Our target was the ATP-dependent Clp protease adapter protein ClpS, from Rhodovibrio.

Target sequence: MNEDIVTPKTDASSKTARPRMYKVLLHNDDYTPREFVVAVLYSVFGMHESKAYSVMMTAHQQGTALVAVYAKDIAETKAQEACDMARQEGHPLMLSTEPDT

Starting minibinder: QKEKEFFEKFIKLLEEYSEENEAFDESVLSFLKKEFKKARNKKNLKKEIFKIIRKVSKKFKVSLFFLIKIAMKAEKQ

All the structures and binding outcomes here were computational predictions, and none was measured.

## S57T, K69Y and M72V

We began with three mutations together. In the starting binder, S57 hydrogen-bonded to target Q88, K69 rested against target E35, and M72 lay across target A39, Y42 and E49. The predicted verdict on this variant: a severely impaired binder. It had no reliable placement on the target, so we could neither inspect new contacts nor blame one mutation. The starting design remained the template, the best design so far and the base for further mutations.

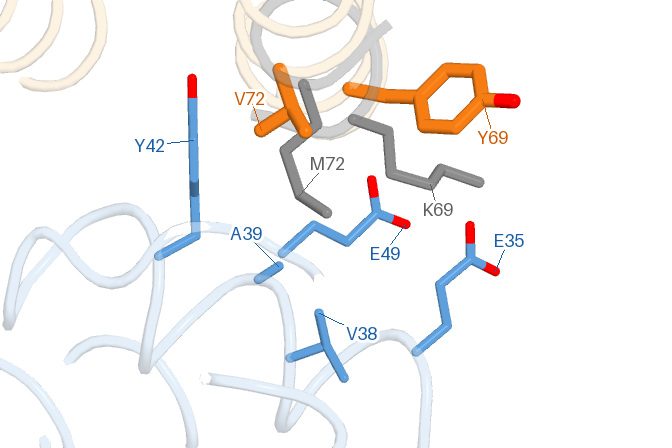
M72V and K69Y are overlaid on the template's pose near target E35, A39, Y42 and E49, with old side chains gray, new ones orange and target residues blue. The close-ups each come from a single predicted structure, whose polar contacts are dashed; only those that persist from model to model count as bonds in the text.

## N21H, F65Y and I68V

Binder N21, in helix 1, had no lasting contact with the target. In helix 4, F65 touched target E35, F36, A39 and E89, while I68 sat against target A39, Y42, S43 and M85. Introducing N21H, F65Y and I68V was predicted to raise binding, and all three entered the template.

H21 stayed out of the interface, Y65 traded target E35 for M85, and V68 kept the isoleucine's partners. The backbone of binder L64 also gained a hydrogen bond to target Q88. Perhaps the smaller valine and the tyrosine let helix 4 settle more comfortably, but their contributions could not be separated.

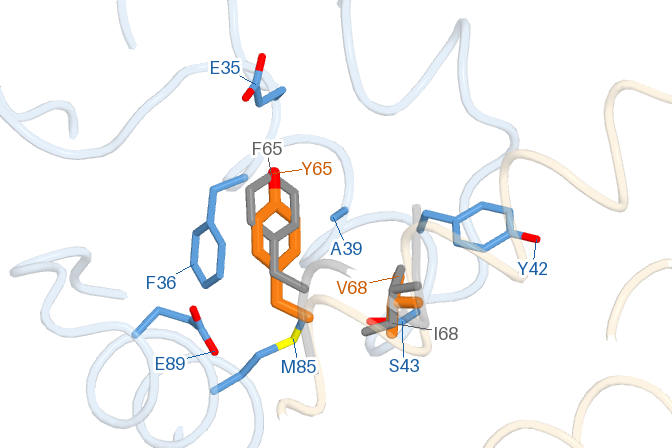
F65Y and I68V are shown with target E35, F36, A39, Y42, S43, M85 and E89.

## K46G and V68L

Binder K46, in helix 3, leaned on target Y42, and V68 nestled among target A39, Y42, S43 and M85. The K46G, V68L mutant was expected to bind far less avidly than the template. No dependable bound structure emerged. Glycine removed a contacting side chain and may have loosened the helix, while leucine may have crowded a space that suited valine.

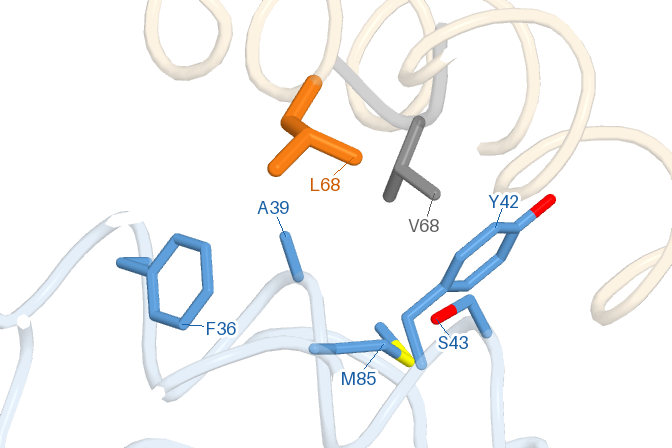
V68L is shown among target F36, A39, Y42, S43 and M85.

## K46R and E75A

Both of these binder positions met target Y42: K46 lay against it, and E75, in helix 4, both touched it and hydrogen-bonded to it. The short version for K46R with E75A: much worse predicted binding. R46 still reached target Y42 and added G46, but A75 only grazed the tyrosine. Alanine has no side-chain acceptor for a hydroxyl, so the lost hydrogen bond was a plausible cause, although the arginine may have contributed.

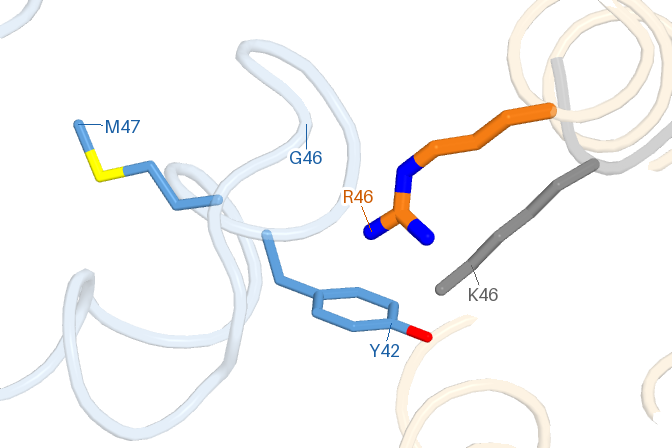
K46R appears beside target Y42, G46 and M47.

## F6N and Y65P

Binder F6, in helix 1, only brushed target Y42, whereas Y65 spread over target F36, A39, M85 and E89. For the F6N, Y65P variant, the computed verdict was a greatly impaired binder. Its position on the target was uncertain. Proline offers neither an aromatic ring nor a backbone amide hydrogen, so it probably sacrificed packing and may have distorted helix 4. Asparagine could also have disturbed the binder's own fold.

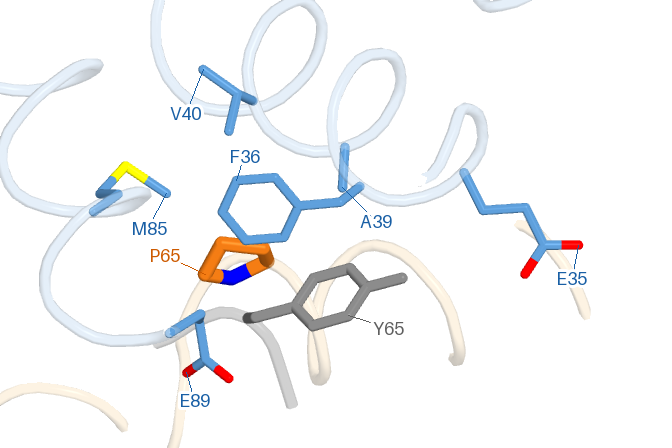
Y65P is shown with target residues including F36, A39, M85 and E89.

## F6K and F60Y

These binder phenylalanines had little to do with the target: F6 skimmed target Y42, and F60, in helix 3, made no consistent contact. Introducing F6K and F60Y lowered predicted binding. Neither new residue engaged the target steadily, so the contacts offered little explanation. One possibility was that the more polar side chains upset packing within the binder.

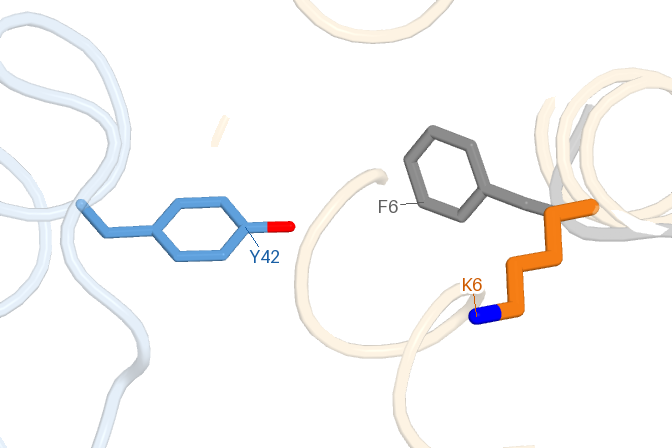
F6K is shown with target Y42.

## K46G and A71V

Binder K46 rested on target Y42, and A71, in helix 4, just reached the same residue. The K46G, A71V mutant was modelled as binding much less avidly than the template. G46 lost the contact, and V71 still only grazed the tyrosine. A new hydrogen bond from binder R54 to the backbone of target S43 evidently did not compensate. Both variants carrying K46G had now fared badly, which suggested that the lysine mattered, though neither tested it alone.

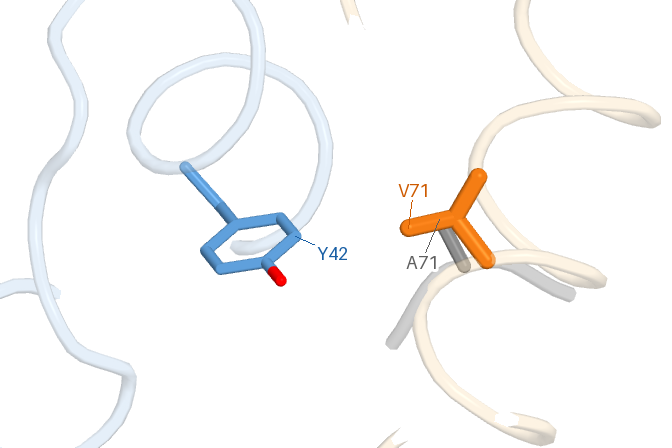
A71V appears next to target Y42.

## S57A and E75K

In this template, binder S57, in helix 3, made only glancing contact with target Q88, while E75 held its hydrogen bond to target Y42. In short, for S57A with E75K: much worse binding was expected. There was no trustworthy pose to examine. Lysine reverses glutamate's charge and cannot accept that hydrogen bond, which made E75K a reasonable suspect without clearing S57A.

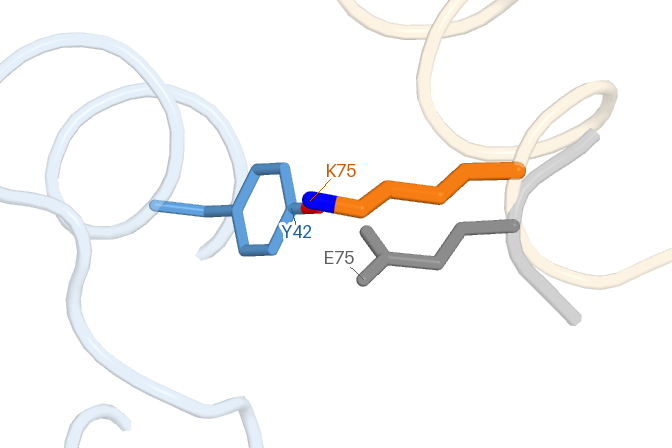
E75K is drawn with target Y42.

## F50Y, L64I and E75R

Binder F50, in helix 3, covered target Y42 and S43. L64, in helix 4, touched target M85 and bonded through its backbone to Q88, and E75 engaged target Y42. The predicted verdict on F50Y, L64I and E75R together: a heavily impaired binder. No convincing complex was found. Arginine probably forfeited the glutamate's hydrogen bond, but the added hydroxyl at position 50 or the altered branching at 64 could also have hurt.

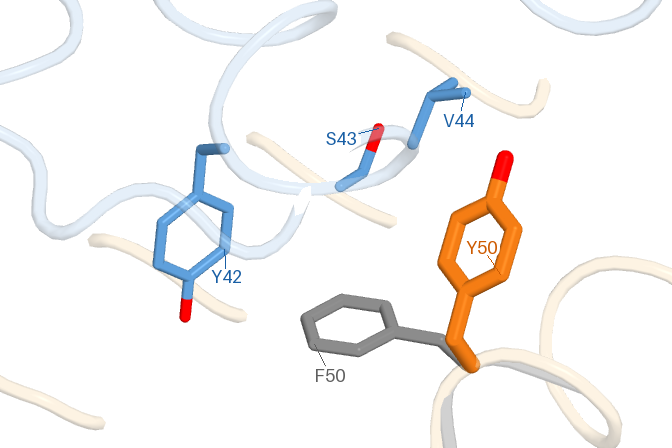
F50Y is superimposed on the template's pose beside target Y42, S43 and V44.

## E75W

Here binder E75, the hydrogen-bonding partner of target Y42, was changed by itself. Introducing E75W was predicted to lower binding sharply. The variant could not be placed with confidence, but this time the loss belonged to a single mutation. Alanine, lysine, arginine and tryptophan differ widely in size, yet all lack glutamate's carboxylate. The simplest inference was that this spot favored an acceptor for the tyrosine hydroxyl.

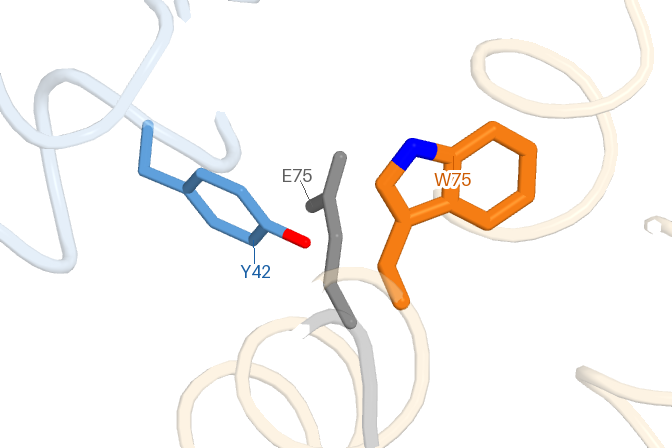
E75W is overlaid on the template's pose next to target Y42.

## L64R

Binder L64 lay against target M85, with its backbone hydrogen-bonded to target Q88. The L64R mutant was expected to bind more avidly than the template, and it became the new template.

R64 preserved both interactions and also reached target E81, packing against it and forming a salt bridge. Think of arginine as having two parts: its hydrocarbon stem could stand in for leucine beside the methionine, while its positive tip met the acidic glutamate. That combination probably explained the gain.

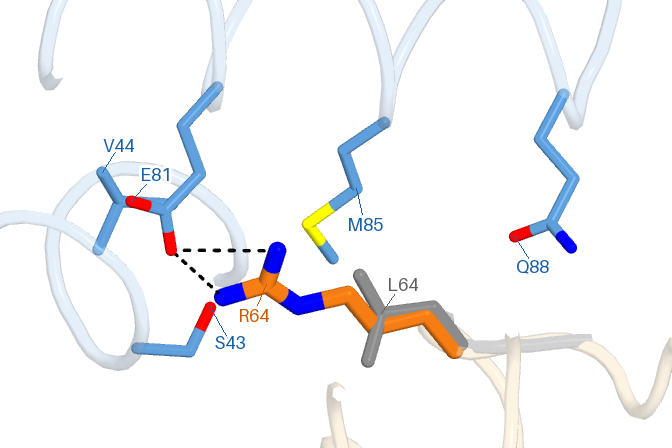
L64R is shown with target S43, V44, E81, M85 and Q88.

## M72N

Further along helix 4, binder M72 stretched over target A39, Y42 and E49. The short version for M72N: far worse computed binding. The prediction did not settle on a bound arrangement. Asparagine is shorter and more polar than methionine, and it was probably a poor match for the alanine methyl group and tyrosine ring.

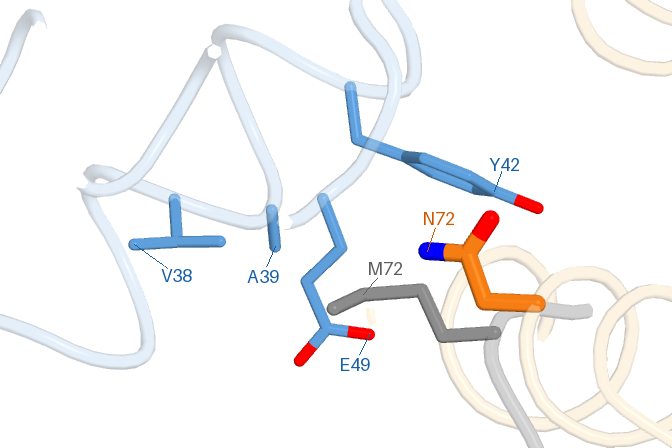
M72N is placed on the template's pose near target V38, A39, Y42 and E49.

## M72F

The same binder methionine, with its contacts to target A39, Y42 and E49, was next changed to phenylalanine. The modelled verdict on M72F: a strongly impaired binder. F72 retained target Y42 and E49 but lost A39. So hydrophobicity alone seemed insufficient. Methionine's long, flexible chain may have followed this surface in a way that neither a rigid ring nor a short amide could.

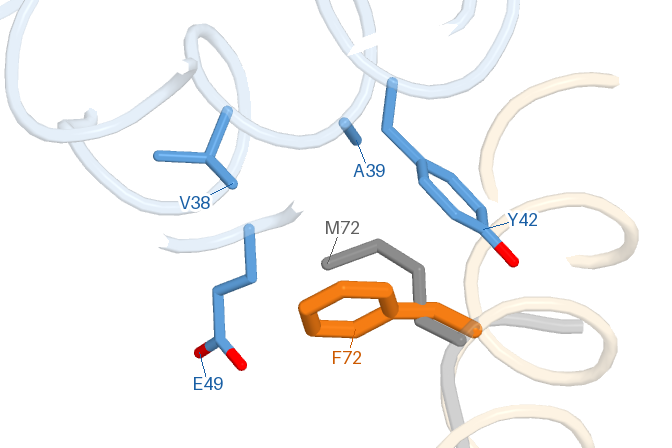
M72F is shown against target V38, A39, Y42 and E49.

## S27E

Binder S27 sat in helix 2, without a regular partner on the target. Introducing S27E left predicted binding about the same, and the template kept its serine. The glutamate found no partner either, consistent with a position away from the interface that could tolerate a charge.

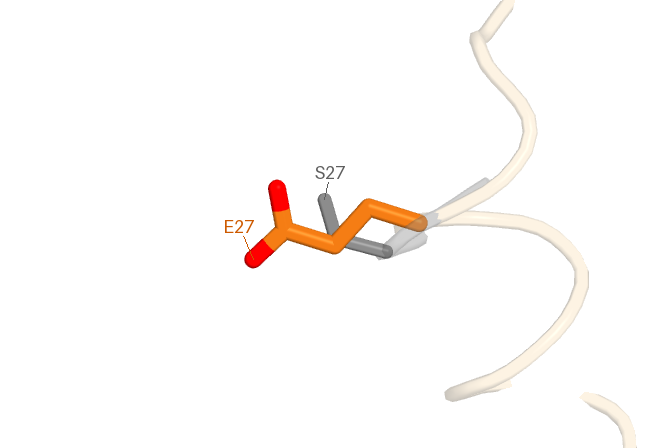
S27E is shown with no target residue near enough to draw.

## E22K and F36L

Binder E22 lay in a loop, and the binder's own F36 lay in helix 2. Neither made sustained contact with the target. The E22K, F36L mutant was predicted to bind more avidly than the template, and both mutations were carried forward. K22 and L36 also stayed off the interface, so direct contacts did not explain the gain. A change in overall charge or internal packing was possible, but neither mutation could take the credit alone.

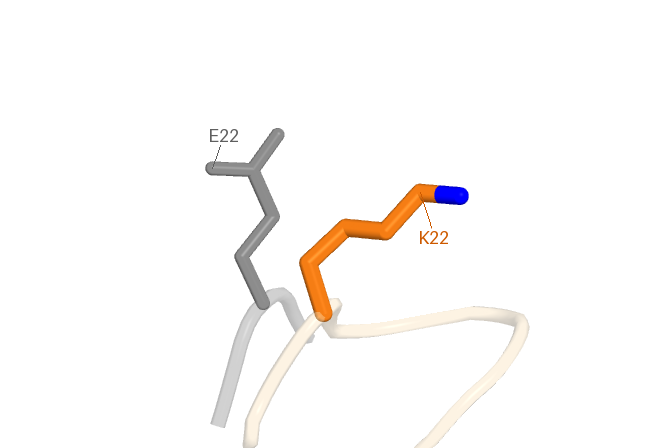
E22K is shown with no target residue in drawing range.

## K46E and R64I

Binder K46 touched target Y42, while R64 met target E81, M85 and Q88. In brief, for K46E with R64I: much worse binding was predicted.

I64 kept target M85 and the backbone bond to Q88 but gave up E81 and its salt bridge. E46 touched and hydrogen-bonded to target Y42, while binder E75 lost its own bond to that tyrosine and picked up a contact with target H48. Binder V68 also lost target Y42, and M72 lost target E49. The missing salt bridge and this wider rearrangement probably outweighed the new hydrogen bond.

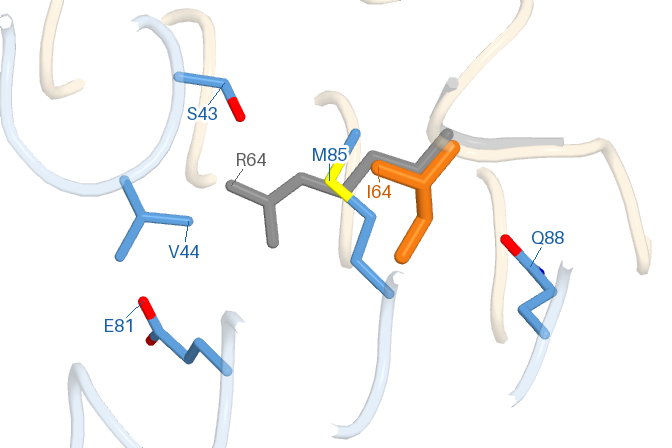
R64I appears with target S43, V44, E81, M85 and Q88.

## F50I

Binder F50 rested its ring on target Y42 and S43. The computed verdict on F50I: a roughly equivalent binder, so the template was unchanged. I50 kept the same partners, although binder R54 stopped packing against target E81. Apparently a nonaromatic hydrophobic side chain could do this job too.

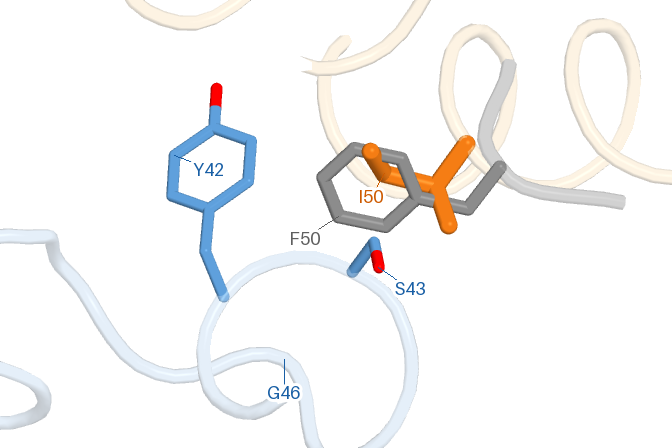
F50I is drawn beside target Y42, S43 and G46.

## A71Q

Binder A71 made only marginal contact with target Y42. Introducing A71Q was predicted to leave binding essentially intact, and the mutation was not adopted. Q71 lay against target Y42 and hydrogen-bonded to it, and binder F50 gained a contact with target G46. The cost of immobilizing a flexible polar side chain and removing its water may have offset those additions.

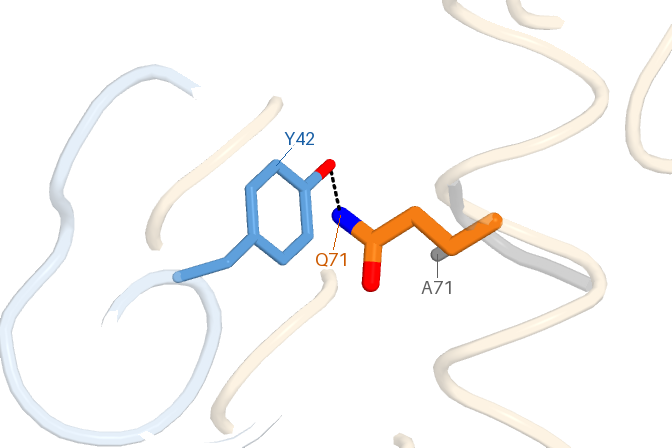
A71Q is shown alongside target Y42.

## What the predictions favored

The best design was the template established by E22K and F36L, which also carried N21H, L64R, F65Y and I68V. It had a confidently modelled interface and was predicted to bind far better than the starting minibinder.

Final sequence: QKEKEFFEKFIKLLEEYSEEHKAFDESVLSFLKKELKKARNKKNLKKEIFKIIRKVSKKFKVSRYFLVKIAMKAEKQ

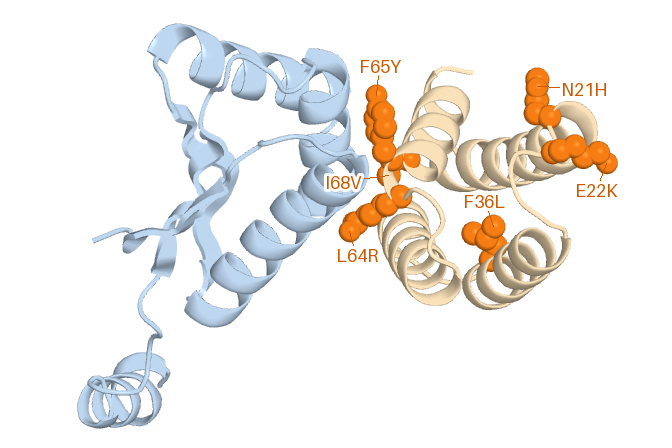
The whole final complex is shown with the target pale blue, the binder pale orange and the side chains that differ from the start as orange spheres.

So what did this target want? The predictions favored binder helices 3 and 4 gathered around target Y42. That meant lysine at binder position 46, a hydrophobic residue such as phenylalanine or isoleucine at 50, flexible methionine at 72, and glutamate at 75 to accept a hydrogen bond. Single mutations gave the clearest evidence for keeping M72 and E75.

Over target A39 and M85, the favored pairing was an aromatic tyrosine at binder position 65 and a compact valine at 68, though these arrived together. Around them, polar groups met the target's acids. Arginine at 64 added a salt bridge to target E81 while still covering M85. In the final model, binder R54 also paired with target E81, K76 paired with target E49, and S63 hydrogen-bonded to target E89, although those binder positions were never varied.

The predictions argued directly against asparagine or phenylalanine at binder position 72 and tryptophan at 75. More tentatively, because the mutations came in combinations, they argued against replacing F6 or K46, or placing isoleucine at 64, proline at 65, leucine at 68, or alanine or a positive charge at 75. Overall, they favored preserving the close fit around target Y42 while reaching for a complementary charge at target E81.